Client: How can a binder grip helices whose greasy patches lie among charged and polar side chains? That is the problem posed by phage shock protein A (PspA) from Thermoanaerobacterium.

The target sequence is: MSLVKRISNIFKAKANDIVEKMEDPEDTLNYSLVEMRENLSKIKKSMLDVATLKKKLENELSDINIKISEYEKNAELALESGREDLAKASIQNKNDLIEKKTNLESQIKSIEEQLMNIEKSKEQMEDNLIKLQSKKEELITMKKVSDAQVMIKETLTGIANDTTDLGERIRNAEEKIKEKYAKSQAIDYMVDEGMLDNILDDGDNVEKELKEIEKQKRAEEEFEELKKRVAAKNQAIKE

The starting minibinder is: SEELTKTEELVLAAYFLAEERGDYSAAIQIQVIYESSEEEFIESNLFMLAENHGLSEEVKKAKEEIYSQ

Predicted starting complex, target first:
């Protein structure tokens, strides 16, 4: 309750209804993950664009500071040479650049605030992605249970048409469903704890291999993004 | 408090708009945004999702209604 926001109970109550309406929850939720990763990539590209603009403005500011220093020296040289007219012109040029300098400093400060906000948005999207991954696993499990319940109802209907010992068959089917659900929950726990990787694939080996490739691809993408972030920080420090 | 915040009302409105359209991908992502985002980022993340799913105008109308009364 303290970790769950106020309307999460409404979402929990709706979860089973939403899962039952989905034609293919795994494909739908995998698409949602792809979409969220694409949005995260857009945020990272935006961060790079804004950081590049900031660096450009900082270089312009550095150039203006050099020119201001040169005009200061030129004004001193002009006074030493008895040319007050040239000294005054140099001071005027310096003062014009100081105004431009002030504008650049304000722009750089505004851009720094934008970068802070974009970085916070990136962190939120990363957290959302982790949560969506966990939600996907939860909803797929719910769908498997719901599908098994429908299969049991269909089987019992067929048995009722063909036999007089319906009660025993119903009990046996119910026991098998309860065992399968409990096993599914136990397997999900063991997978989450890293105990078992290969029991979940009772079916098609091709599908198992594709899931492992996608899992590895996601891990490699996250690792490469982390490497880029660390490399960017190390490069900024050396510069 | 006893009443929903304006942010919570907006999240629920967007969630049910997505569900009504049968866009269950959007509905689940809205739930994740609410549960995982800091409050100050919920609205911006919500509108980013809404834009991708063609819900921007409906969610904007819902926001105007909620904030007007």
């Amino acid at each position: 309750m303290s970790l769950v926001k106020r309307i999460s109970n409404i979402f929990k109550a709706k979860a089973n209804d939403i899962v039952e309406k989905m034609e293919d929850p795994e494909d739908t939720l995998n698409y949602s993950l792809v979409e969220m990763r694409e949005n995260l990539s857009k945020i990272k590209k935006s961060m790079l664009d804004v950081a590049t603009l900031k660096k450009k403005l900082e270089n312009e500011l550095s150039d203006i500071n050099i020119k201001i220093s040169e005009y200061e020296k030129n004004a001193e040289l002009a006074l030493e040479s008895g040319r007050e007219d040239l000294a005054k012109a140099s001071i005027q040029n310096k003062n014009d650049l100081i105004e431009k300098k002030t504008n650049l400093e304000s722009q750089i400060k505004s851009i720094e605030e934008q970068l802070m906000n974009i970085e916070k948005s990136k962190e939120q999207m990363e957290d959302n992605l982790i949560k969506l991954q966990s939600k996907k696993e939860e909803l797929i499990t719910m769908k498997k249970v719901s599908d098994a319940q429908v299969m049991i109802k269909e089987t019992l209907t067929g048995i009722a048409n063909d036999t007089t010992d319906l009660g025993e068959r119903i009990r046996n089917a119910e026991e098998k469903i309860k065992e399968k659900y409990a096993k599914s929950q136990a397997i999900d726990y063991m997978v989450d704890e890293g105990m078992l990787d290969n029991i979940l694939d009772d079916g098609d080996n091709v599908e198992k291999e594709l899931k492992e490739i996608e899992k590895q691809k996601r891990a490699e993408e996250e690792f490469e993004e982390l490497k880029k972030r660390v490399a960017a920080k190390n490069q900024a420090i050396k510069e | 408090s006893e009443e929903l915040t304006k942010t919570e009302e907006l999240v629920l409105a967007a969630y049910f708009l997505a569900e009504e359209r049968g866009d269950y991908s959007a509905a689940i992502q809205i739930q994740v945004i609410y549960e995982s985002s800091e409050e100050e980022f919920i609205e911006s993340n919500l509108f980013m999702l809404a834009e991708n799913h063609g819900l921007s105008e409906e969610v904007k109308k819902a926001k105007e209604e909620i904030y007007s009364q």

Consultant: It has to cover nonpolar surface while leaving polar groups either a partner or access to water. Every structure here, like every gain, loss or tie, is a computational estimate rather than a measurement. Substitutions are always in the binder, and each variant is compared with the parent sequence, the best design so far, which is replaced only by an improvement.

Client: What do Y to F at position 15 and S to K at position 36 do to binding?

Consultant: Predicted binding becomes weaker. In the parent, Y15 rests against target F11 and K14, and S36 against target N128 and K131. The variant has no reliable pose. A lysine beside target K131 might be repelled, but the two substitutions cannot be separated.

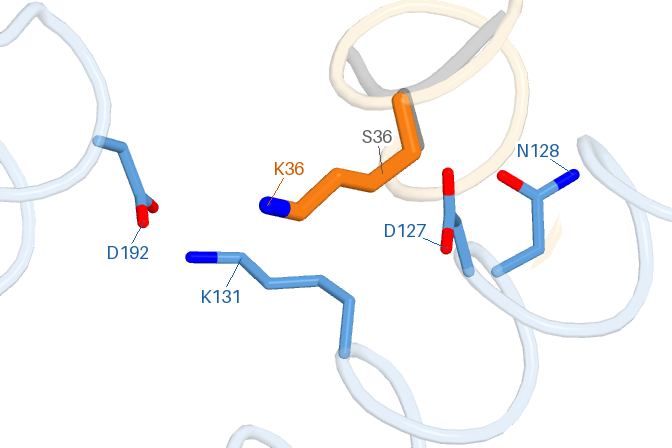
S to K at position 36, with the old side chain gray, the new one orange, and target residues including N128 and K131 blue. Throughout, dashed lines are the polar contacts of just the one model drawn; the text goes by what most predictions agree on, which may be fewer bonds.

Client: Give a verdict on F to E at position 41 with L to M at position 55: tighter, looser or the same?

Consultant: Looser, by prediction. Binder F41 covers target K120, S121 and Q124, while L55 makes no lasting contact. Losing the ring may matter, though the variant cannot be placed with confidence.

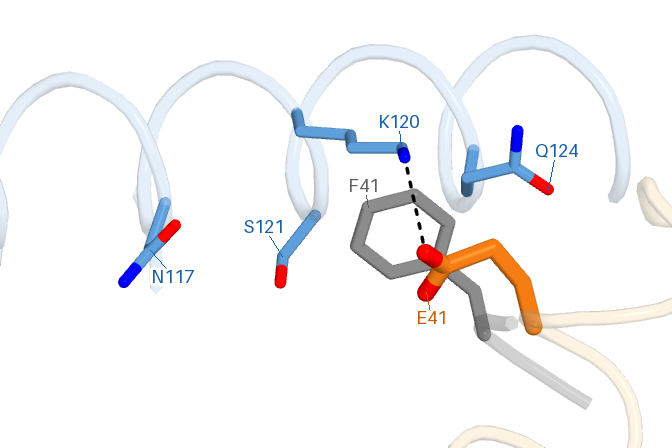
F to E at position 41, beside target K120, S121 and Q124.

Client: Do Q to S at position 31 and V to S at position 32 leave the target more firmly bound?

Consultant: No, far less firmly in the model. Binder Q31 meets target F11, and V32 fits against target N128, K131 and L132. No dependable pose emerges; two small polar serines probably leave that surface poorly covered.

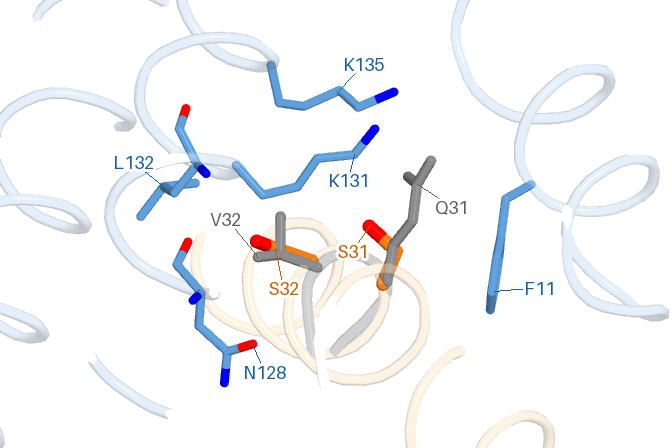
Q to S at position 31 and V to S at position 32, overlaid on the parent's pose near target F11, N128 and L132.

Client: What follows from F to K at position 41 and N to Y at position 52?

Consultant: Much weaker predicted binding. The variant gives up both the F41 ring and the N52 amide, which hydrogen-bonds to target E35 and N39. Its placement is uncertain, so any crowding by tyrosine remains a guess.

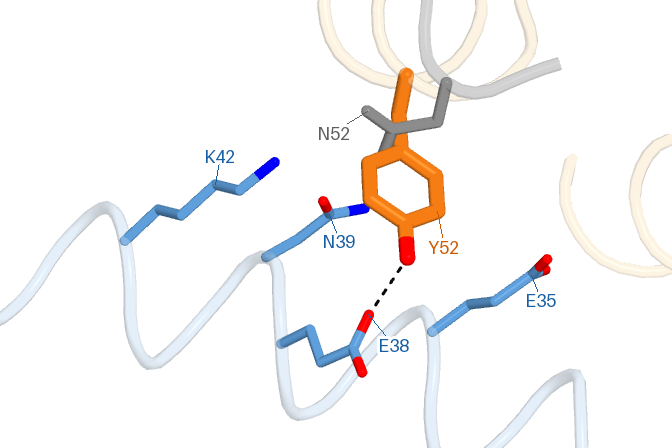
N to Y at position 52, near target E35, N39 and K42.

Client: Tighter, looser or the same with V to W at position 32 and H to K at position 53?

Consultant: Far looser, as computed. Tryptophan may be too bulky for valine's place against target L132, and lysine replaces a histidine that hydrogen-bonds to target E35. With no trustworthy pose, either could be responsible.

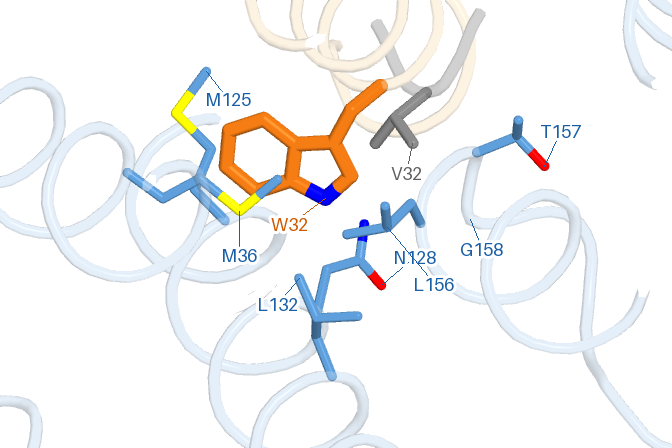
V to W at position 32, with target M36, M125, N128 and L132.

Client: I'm curious whether F to E at position 16 and A to M at position 27 give a firmer hold.

Consultant: Yes, a firmer one is predicted. Binder A27 has no stable contact, whereas M27 reaches target I18. Binder F16 only grazes target K14, and E16 has no steady partner. Added nonpolar contact plausibly helps, even as binder E19 loses its contact with target I18 and its salt bridge to target K21. Neither substitution is isolated, and both enter the parent sequence.

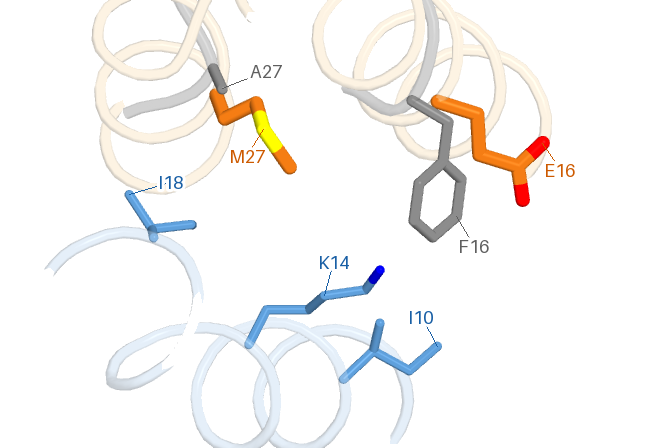
F to E at position 16 and A to M at position 27, with target I10, K14 and I18.

Client: What is the consequence of I to A at position 28 and Y to F at position 34?

Consultant: Modelled binding becomes much weaker. Binder I28 nestles among target I18, L29 and L139, which alanine would struggle to reach. Phenylalanine lacks the hydroxyl that links Y34 to the backbone of target V4. Both losses could contribute, and no clear pose remains.

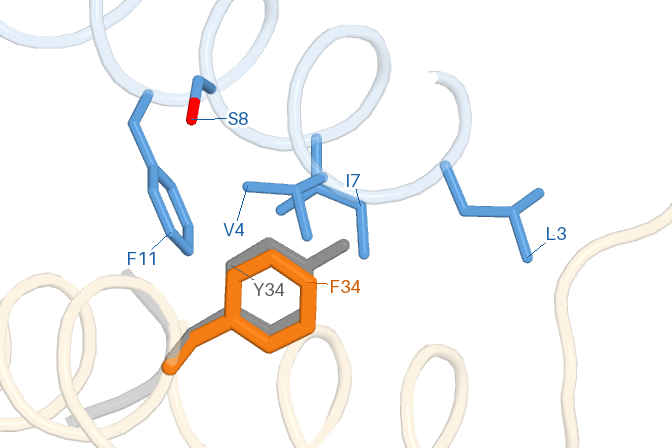
Y to F at position 34, near target V4, I7 and F11.

Client: Your verdict on Y to F at position 15 with F to E at position 41?

Consultant: Far looser, the prediction says. One substitution removes a hydroxyl near target F11 and K14, the other a ring lying across target K120, S121 and Q124. The second is chemically more drastic, but without a reliable pose, contacts cannot explain the size of the drop.

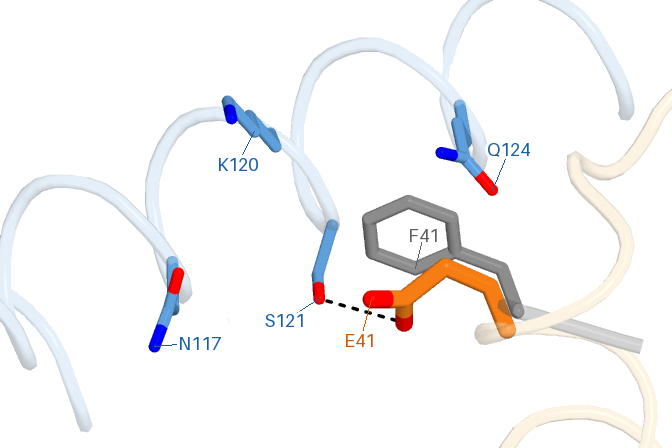
F to E at position 41, with target N117, K120, S121 and Q124.

Client: Is the target held more firmly with S to N at position 36 and F to N at position 41?

Consultant: No, less firmly, by prediction. Binder N36 still touches target K131, and its backbone gains a hydrogen bond to target Q124. But N41 only brushes target K120 and Q124, so the lost aromatic packing seems to outweigh the polar gains.

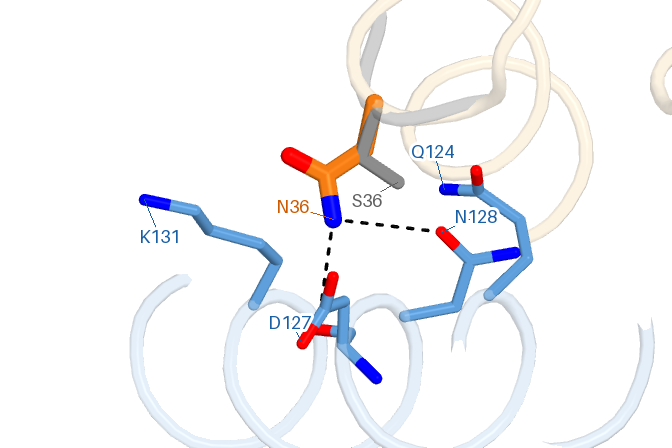
S to N at position 36, beside target Q124, N128 and K131.

Client: What happens with L to E at position 12 and Y to R at position 34?

Consultant: Binding is expected to weaken greatly. Binder L12 contacts target I10, and Y34 covers target V4, I7 and F11. The variant finds no convincing pose, perhaps because charges are costly to bury against such greasy surface.

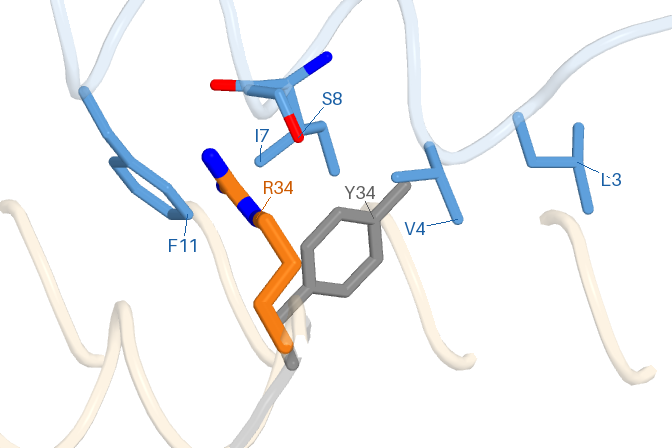
Y to R at position 34, overlaid on the parent's pose near target V4, I7 and F11.

Client: Tighter, looser or the same for F to E at position 41 with N to F at position 45?

Consultant: Tighter in the model. Where N45 hardly reaches the target, F45 lies against target S121, Q124 and M125, while E41 hydrogen-bonds to target S121. Earlier variants carrying E41 fare worse, so the new ring may compensate for the old one, although their other substitutions differ too. Both changes join the parent sequence.

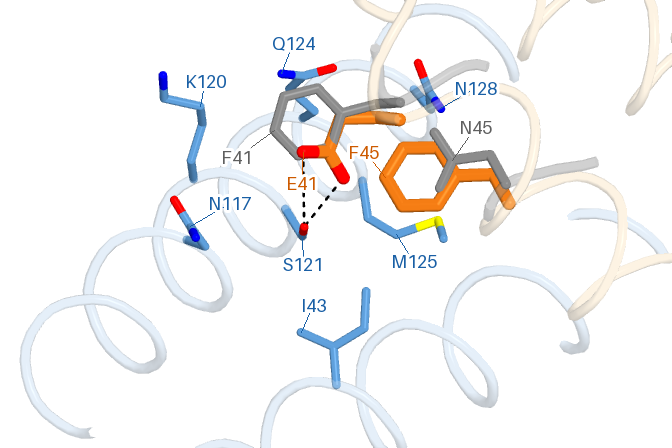
F to E at position 41 and N to F at position 45, with target S121, Q124 and M125.

Client: Do Y to I at position 15 and V to F at position 32 make the grip firmer?

Consultant: No, the predicted grip is far less firm. Isoleucine removes the ring facing target F11 and K14, and phenylalanine may overfill valine's space by target N128 and L132. The pose is too uncertain to confirm either idea.

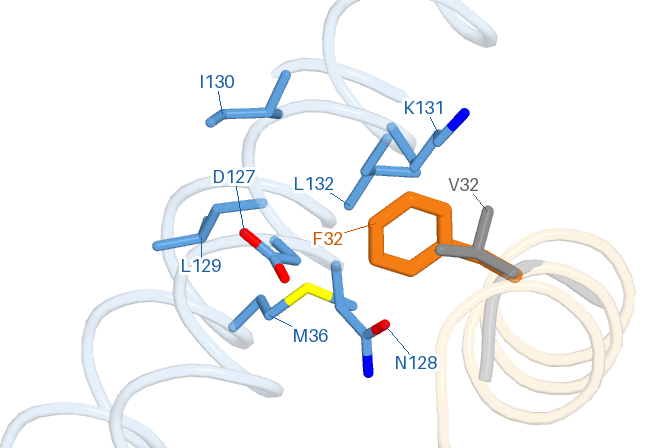
V to F at position 32, overlaid on the parent's pose near target N128, K131 and L132.

Client: What effect do Y to F at position 15 and S to E at position 44 have?

Consultant: Essentially none on predicted binding. F15 keeps tyrosine's contacts with target F11 and K14, suggesting the hydroxyl is dispensable here. Unlike S44, E44 hydrogen-bonds to target S121, while E41 loses that bond. Binder E40 and E41 gain salt bridges to target K120 without net benefit, so the parent sequence stays.

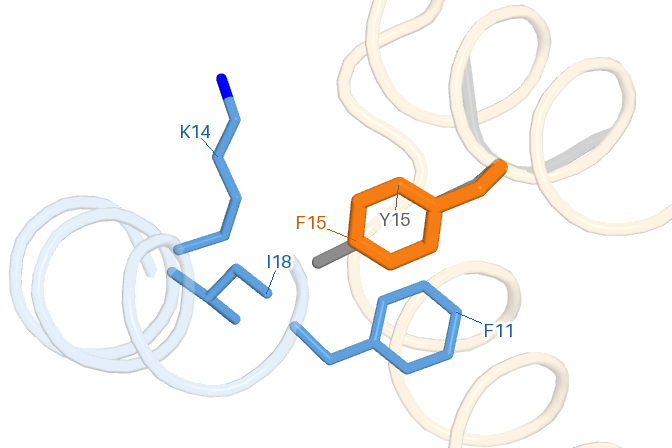
Y to F at position 15, beside target F11, K14 and I18.

Client: Your verdict on F to Q at position 45 and M to F at position 48?

Consultant: Looser, as modelled. Q45 still touches target Q124 and M125 and bonds to the backbone of target S121, but offers less nonpolar surface. F48 keeps target I43 and reaches target M125, giving up methionine's contacts with target N39 and K42. Either exchange could be the costly one.

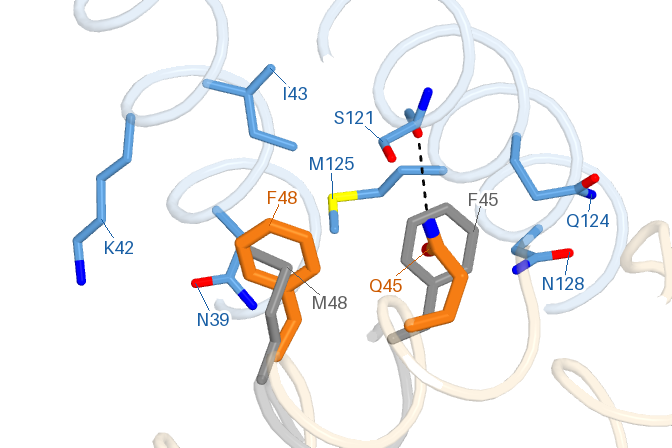
F to Q at position 45 and M to F at position 48, with target K42, I43, S121 and M125.

Client: Would E to D at position 38 and E to F at position 41 hold the target more firmly?

Consultant: Yes, more firmly, by prediction. Binder D38 keeps glutamate's backbone hydrogen bond and packing with target Q124. F41 gives up a hydrogen bond to target S121 but covers target K120, S121 and Q124, now alongside F45. Two rings a helical turn apart plausibly explain the gain, though D38 may contribute. Both substitutions are carried forward.

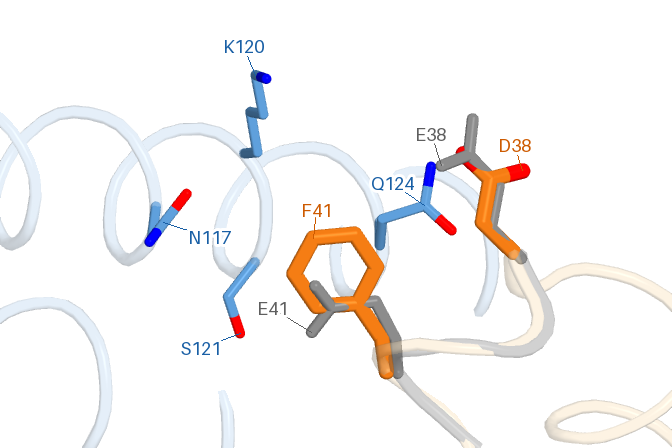
E to D at position 38 and E to F at position 41, with target K120, S121 and Q124.

Client: How does binding respond to I to Q at position 33 and N to Y at position 52?

Consultant: It is predicted to weaken. I33 skims target N128, whereas Q33 meets target M36. Y52 trades asparagine's hydrogen bond to target N39 for one to target E38, and leans on target E35. These contacts do not clearly explain the decline.

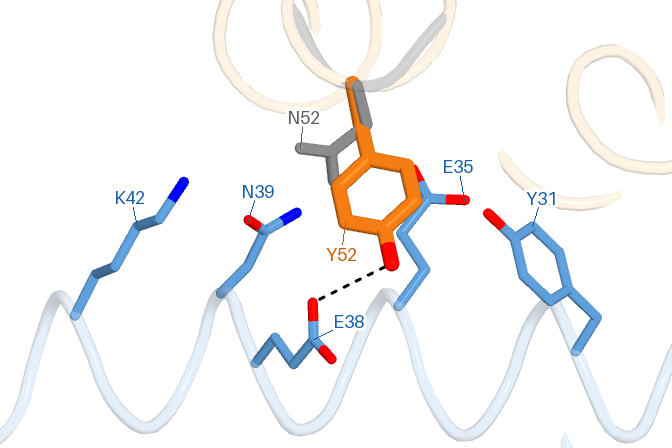
N to Y at position 52, among target E35, E38 and N39.

Client: Tighter, looser or the same with Q to L at position 29 and M to Y at position 48?

Consultant: Far looser, as computed. Binder L29 touches target S32 and L132 but loses glutamine's contact with target M36 and hydrogen bond to target E35. Of methionine's partners, target N39, K42 and I43, Y48 retains only the first. Both losses may count.

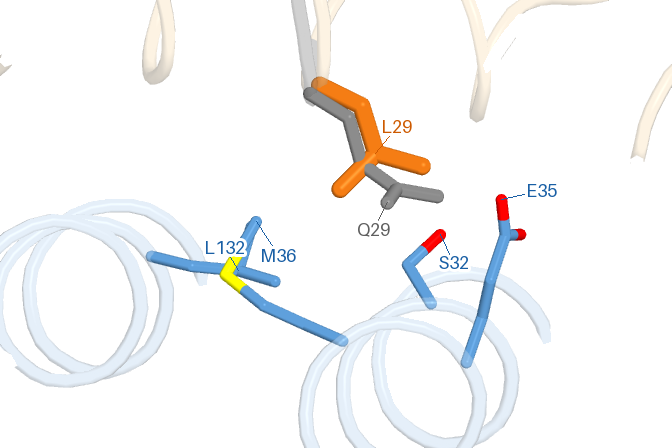
Q to L at position 29, with target S32, E35, M36 and L132.

Client: Which design is best overall?

Consultant: The one with F to E at position 16, A to M at position 27, E to D at position 38 and N to F at position 45, with F41 restored. It has a confidently modelled interface and is predicted to bind far better than the start.

Its sequence is: SEELTKTEELVLAAYELAEERGDYSAMIQIQVIYESSDEEFIESFLFMLAENHGLSEEVKKAKEEIYSQ

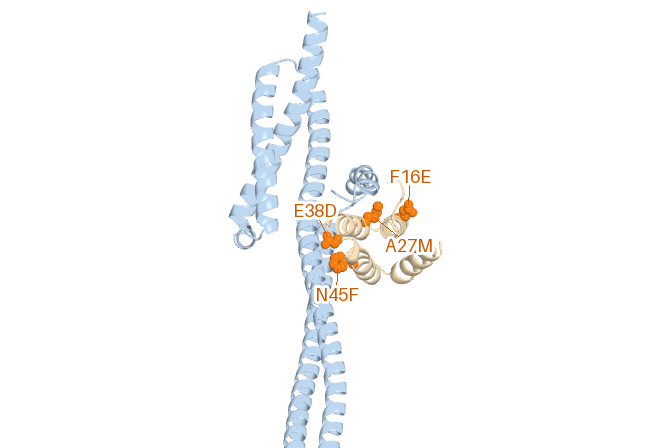
The final complex, with the target pale blue, the binder pale orange and side chains that differ from the start as orange spheres.

Client: So what does this target want from a binder?

Consultant: The predictions favor well-fitted nonpolar cover. That means binder rings at 41 and 45 over target K120, S121, Q124 and M125, aromatics at 15 and 34 around target F11, and M27 and I28 against target I18. They also favor compact valine at 32 and flexible methionine at 48. Among the binder's polar residues, they favor keeping Q29 and H53 for target E35, and N52 for target N39.

Because substitutions come in pairs, these preferences are inferences. The predictions argue against charges at binder positions 12 and 34, shrinking 28, serine or large rings at 32, and aromatics at 48 or 52. Extra hydrogen bonds and salt bridges appear to be no dependable replacement for close packing.